# Nanobody binding to a DUF1292 protein from Atopobiaceae

The target is an acidic DUF1292 domain-containing protein from Atopobiaceae, possibly one domain of a longer chain. Its binding site spans several strands, adjoining loops and part of a helix.

Target sequence: MADGLDGIEDEETTIITLNYDDGTSEECEVIGVFGHDGSDYIALGPVEDEDDVYLYRYHEGDDETFSIAEIEDDLFDSVAEAYTQIMEEATA

Starting nanobody: QVQLQQSGGGLVQAGGSLRLSCAASGRNFNIISMGWFRQAPGKEREFVGGIRWFTGETTYADSVRGRFTISRDDAKATVYLQMNSLKPEDTAVYYCATKGFIYDPDKLRLVEIWGQGTQVTVSS

Folding the sequences together gives this model.
């Protein structure tokens, strides 16, 4: 979605709350779910810092649930590169 | 609360074309993927093709690759299946399905919604 008013997700944006070990929390918009190398990942955009993107592993659960988890350190760069390529292709 | 409305099926002769549509309606729904499945009499439901919403990536079953094309209209939350070079063995009830997030004020729910089905009949 590029700009000209497709991005009208303000009214229909899907929000997830991330809860951190120190007791703080952060609201994020779901940017999208993508596959890479046989696994699924989710990109989140913190609502208070529109220039940041968080990446997590994504797993479908049972009974309408899902879970996210940190990406292993040795895989993170390749997943981040995949995300960047998706975003560059969306803007090309 | 979220519904899929299908249209576009019918009877067509072998070699012909049809276009199926599937529109998602409902508030607070973030689509992860949409796709098409089909079920012929006496057979199990099989995957036809799908599209990942964020990336636009499409995948197809081998039996339809090169003949069927999936496209979408983001603004209408609609996916299309263009079926060309139809064969009698393509005769089936075609179902669209979507997987996505529904925002429930307290949390997201991951749901899978199916359309009502539409008959496609290809005569020889």

Numbering is sequential along each chain, with no antibody scheme. All structures and outcomes were computed, and none was confirmed by experiment. Each design was made from, and compared with, the best so far, called the parent.

## CDR2 and CDR3 aromatics

The first design was F54→I. In CDR2, the binder's F54 lay against target strand residues I31, G32 and F34 and helix residues Y83, I86 and M87. The prediction was a far worse binder, with no reliable pose. A smaller, branched side chain probably could not cover this hydrophobic patch as a flat ring did.

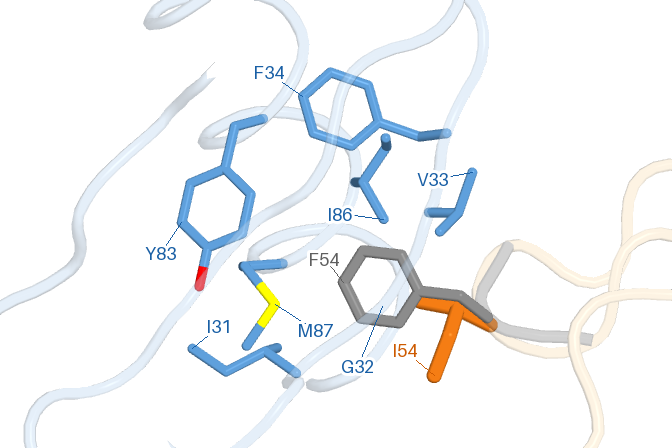
F54→I laid onto the parent's pose near target I31, F34, Y83, I86 and M87, with the old side chain gray, the new one orange and target residues blue. In every panel, a dashed line is a polar contact in that particular model; the description keeps to bonds found in a majority of the models.

Y103→L replaced a CDR3 residue that grazed target I15. Its computed effect on binding was about neutral, and the parent stayed. Leucine also just brushed I15, so the ring seemed to contribute little in this parent.

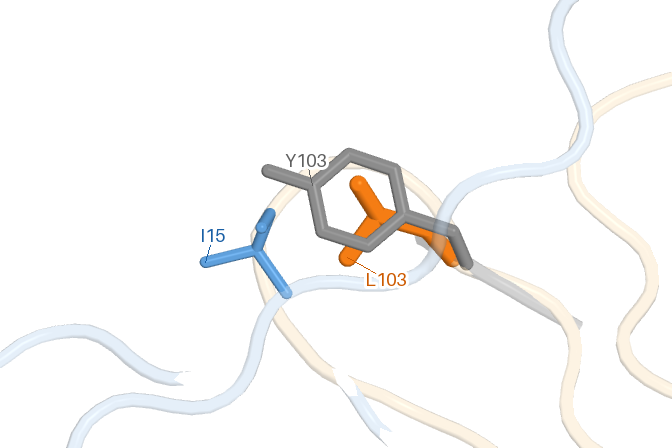
Y103→L beside target I15.

F54→W/F101→W enlarged both the ring at the helix and a CDR3 ring resting on target V30, V33, I42, Y58 and F66. The modelled bond with the target was much weaker than the parent's, and no dependable pose emerged. Either tryptophan may have been too bulky.

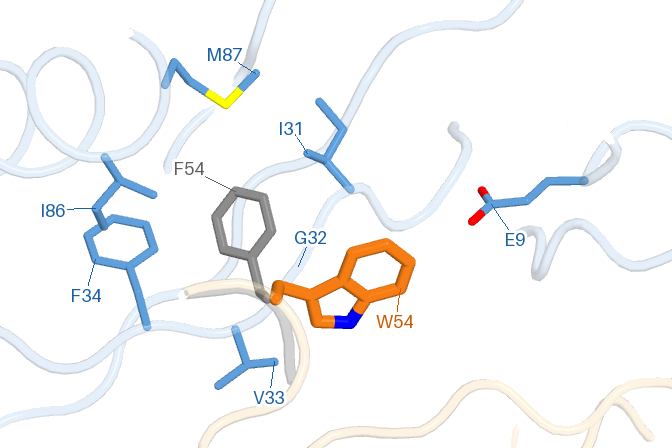
F54→W laid onto the parent's pose near target I31, F34, I86 and M87.

F54→Y/F101→W changed the same two hydrophobic contacts. The result was a much worse predicted binder, again without a trustworthy pose. Tyrosine may have put a hydroxyl in nonpolar surroundings, but the shared F101→W could explain both losses.

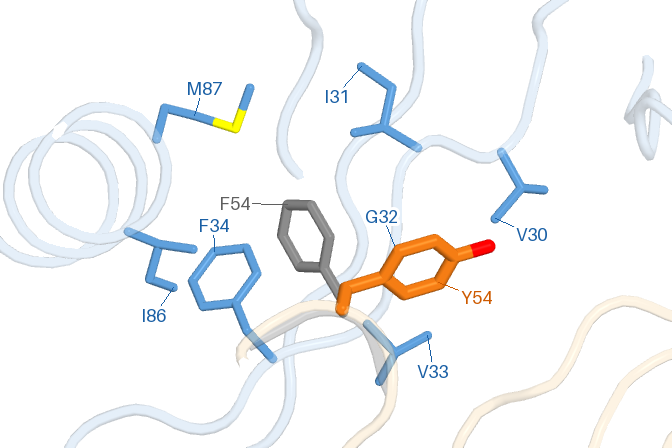
F54→Y laid onto the parent's pose near target I31, F34, I86 and M87.

## Salt bridges and the strand surface

R52→F/L108→F replaced an arginine salt-bridged to target D40 and a leucine touching target T14 and F66. The predicted effect was strongly unfavorable, leaving the pose uncertain. Loss of the charge pair, crowding at 108, or both could have been responsible.

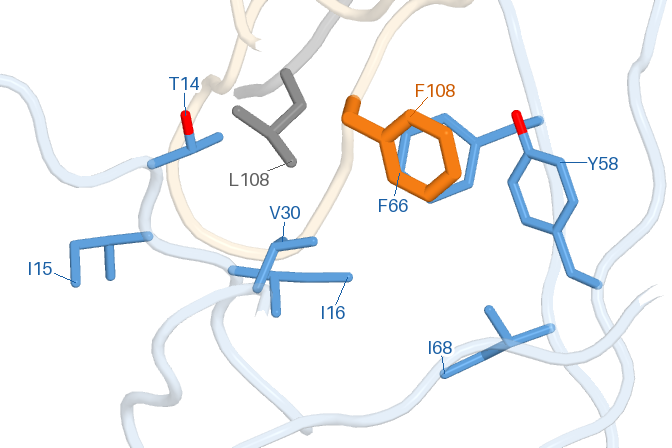
L108→F laid onto the parent's pose near target T14, I16, V30 and F66.

In R109→F/L110→Y, the old arginine had paired with target E64, while the leucine touched target E60 and E64 and made a backbone-to-backbone hydrogen bond with E64. Computed binding was far weaker than the parent's, with no convincing placement. Aromatic rings probably suited this acidic loop poorly, though their effects were not separated.

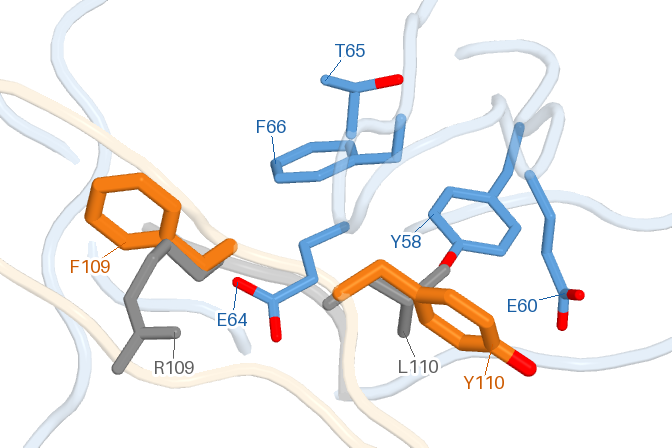
R109→F/L110→Y laid onto the parent's pose near target E60, E64 and F66.

N30→K/L108→I changed a CDR1 asparagine touching target T14 and the leucine against target T14 and F66. It gave a better predicted binder and became the parent. K30 lay against target V30 and hydrogen-bonded to its backbone, while I108 kept the leucine's partners and added target I16. Lysine's reach and positive charge, or isoleucine's branched shape, may have improved the fit.

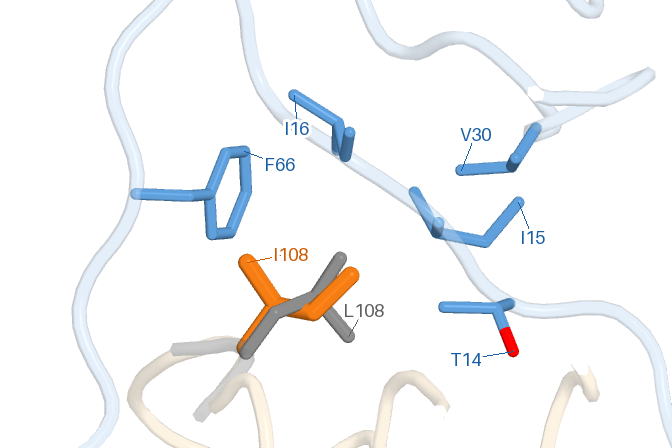
L108→I among target T14, I16, V30 and F66.

## The CDR3 loop and its neighbors

Y103→L was tried on this new parent, where the tyrosine rested against target I15. The effect was predicted to be very unfavorable. L103 made no lasting contact, the pose shifted, and the binder's K30 lost its hydrogen bond to target V30. The ring apparently now helped to seat the binder, so the earlier neutral result did not transfer.

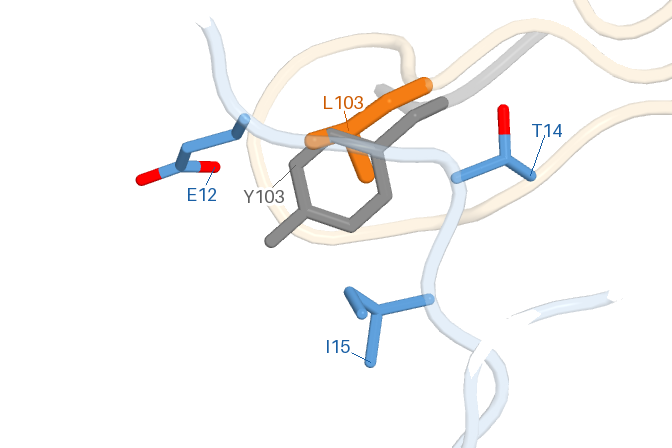
Y103→L near target E12, T14 and I15.

I102→L/K107→V replaced two CDR3 residues with no consistent target contact. The modelled bond was stronger than the parent's, and both replacements were carried forward. Neither new residue engaged the target, so contacts did not explain the gain. A change in loop shape was one possibility.

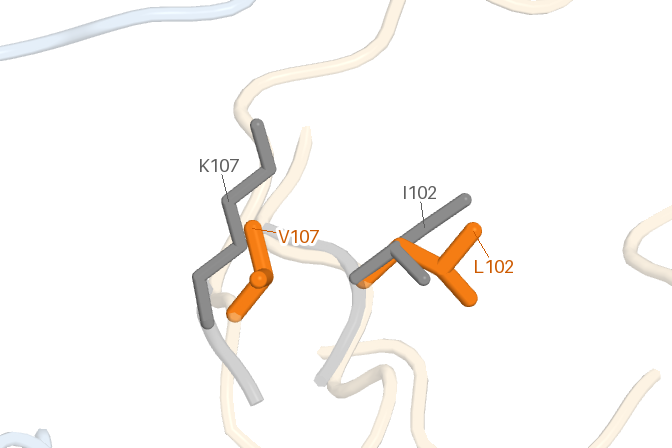
I102→L/K107→V, with no target residue close enough to draw.

L110→R replaced the leucine that now touched target E60, E64 and F66 and retained its backbone bond to E64. This was a far worse binder in the prediction, with no reliable pose. Despite the nearby acids, the position seemed to prefer a compact nonpolar side chain, which would also fit the tyrosine result.

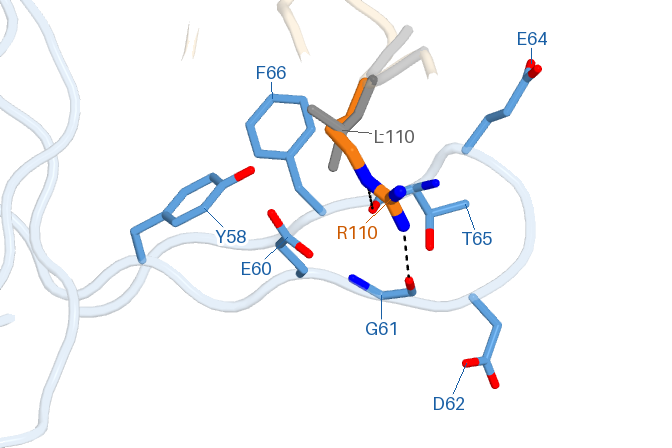
L110→R near target E60, E64 and F66.

R27→K/F101→P changed a CDR1 arginine salt-bridged to target E9 and the ring lying among target T14, V30, V33, I42, Y58 and F66. The computed effect was highly unfavorable, and the pose was unresolved. Proline removes the aromatic surface and constrains the backbone, making it the likelier cause, although it was not tested alone.

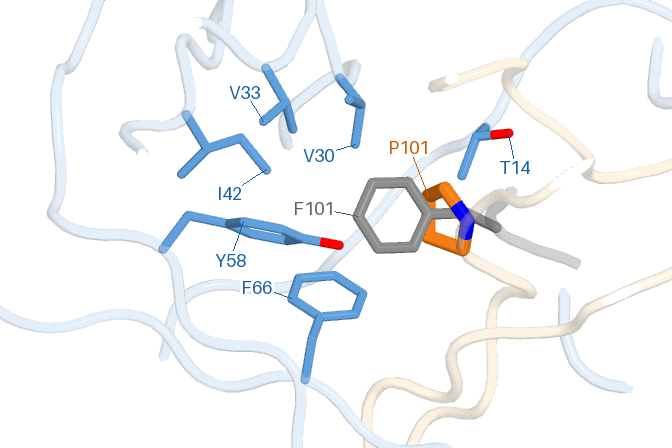
F101→P among target V30, V33, I42, Y58 and F66.

P105→N replaced a CDR3 proline that made no persistent target contact. Predicted binding was stronger, and this design became the parent. N105 did not engage the target either, but the binder's Y103 gained contact with target T14. Removing proline's constraint may have let the loop settle closer.

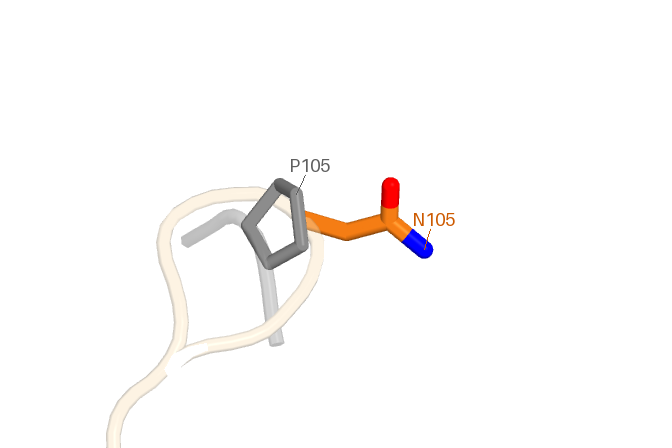
P105→N, with no target residue near enough to show.

## Contacts around the acidic residues

S33→D changed a CDR1 serine that had no stable target contact. The model gave a better binder, and the replacement was kept. D33 sat near target E60, a like charge that would normally repel it. Meanwhile, the binder's R52 gained contact with target V33 and its F101 lost that contact. These changes offered no clear explanation for the improvement.

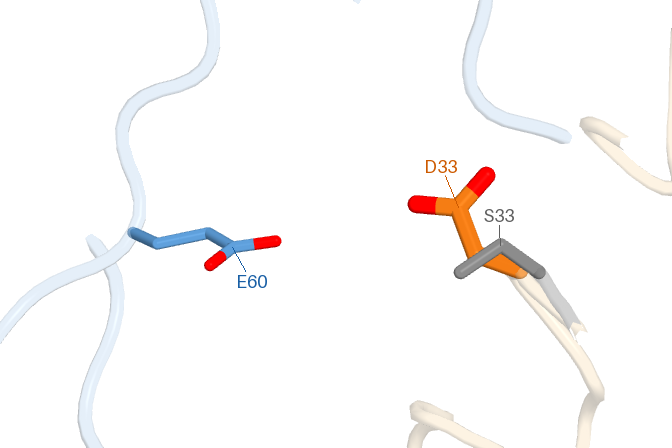
S33→D near target E60.

R109→K replaced the arginine that lay against target E64 and formed a salt bridge with it. The predicted effect was roughly neutral, so the parent remained. Lysine preserved both interactions, suggesting that either positive side chain could serve here.

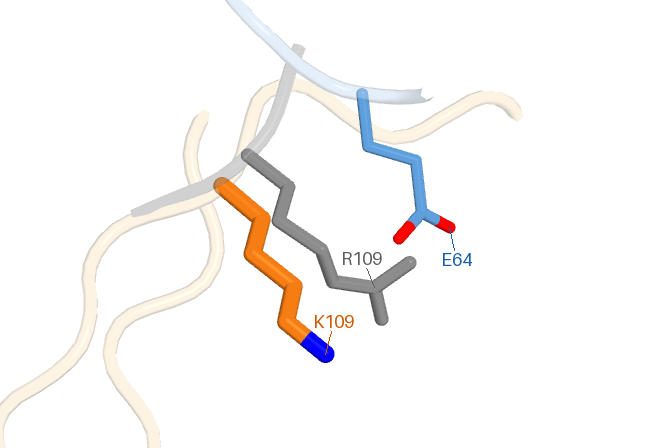
R109→K beside target E64.

I108→Q/L110→R replaced an isoleucine touching target T14, I16 and F66 and a leucine touching target E60 and F66. The modelled bond was much weaker than the parent's. Q108 lost T14 but hydrogen-bonded to the backbone of target I15. R110 kept the leucine's contacts, including the backbone bond to target E64, and added a hydrogen bond to the backbone of target G61. Elsewhere, the binder's F101 regained target V33, while its K99 stopped packing against target E60. The new hydrogen bonds probably did not repay the cost of placing polar groups beside target F66.

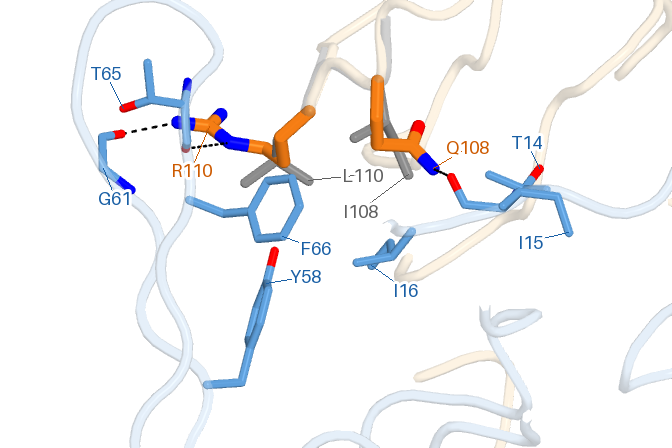
I108→Q/L110→R near target I15, I16, G61 and F66.

R52→K changed the CDR2 arginine that rested on target V33 and paired with target D40. The prediction was a much worse binder, with no dependable pose. Charge alone appeared insufficient, perhaps because the site needed arginine's reach and broad guanidinium group.

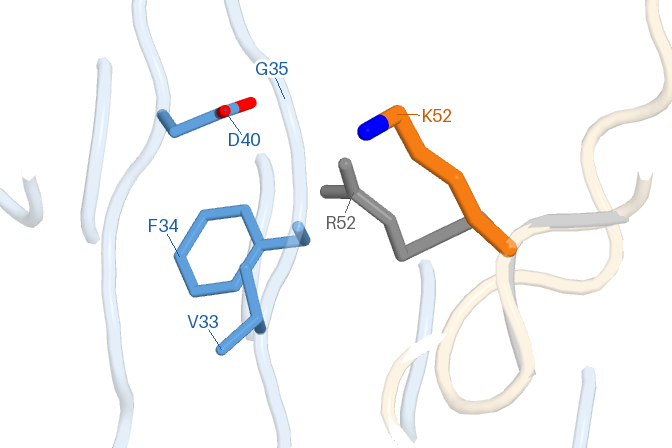
R52→K laid onto the parent's pose near target V33 and D40.

R27→K, on its own, replaced an arginine now touching and salt-bridged to target E12. The computed effect was about neutral, and the parent stayed. K27 held no consistent contact, so this bridge seemed dispensable. That also pointed toward F101→P as the cause of the earlier paired loss, albeit in a different parent.

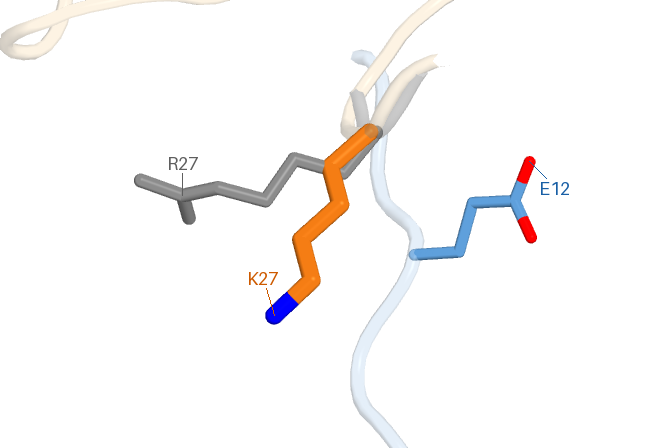
R27→K near target E12.

## The resulting interface

The best design carried N30→K/S33→D/I102→L/P105→N/K107→V/L108→I. It was predicted to bind far better than the starting nanobody, with a confidently modelled interface.

Final nanobody: QVQLQQSGGGLVQAGGSLRLSCAASGRNFKIIDMGWFRQAPGKEREFVGGIRWFTGETTYADSVRGRFTISRDDAKATVYLQMNSLKPEDTAVYYCATKGFLYDNDVIRLVEIWGQGTQVTVSS

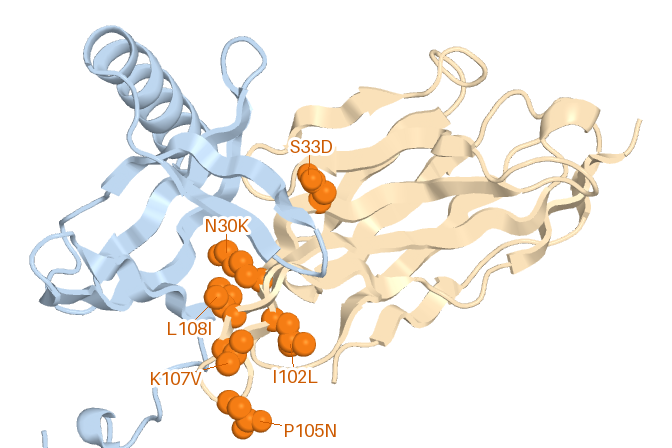
The final complex, with the target pale blue, the binder pale orange and side chains that differ from the start shown as orange spheres.

## What the target wants

The predictions favored phenylalanine at binder position 54, between the target's strand and helix, and at 101, on the strand surface around target I42, Y58 and F66. Every design that changed either ring fared far worse, although 101 was never changed alone. Compact nonpolar residues were favored beside target F66, with isoleucine at 108 and leucine at 110. Tyrosine at 103 mattered once it rested against target I15.

Among the binder's charges, arginine was preferred at 52 opposite target D40, while arginine or lysine served at 109 opposite target E64. K99 paired with target E60 but was never varied, and the salt bridge from 27 appeared optional. The predictions also favored K30 together with I108, the L102/V107 pair, N105 and D33, though contacts alone did not account for all these gains.

The modelled results argued against resizing the two phenylalanines, shortening R52, or putting aromatic or polar side chains at 108 and 110, with much of that evidence coming from paired replacements. Even on this acidic target, they favored keeping hydrophobic packing over adding positive charge beside F66.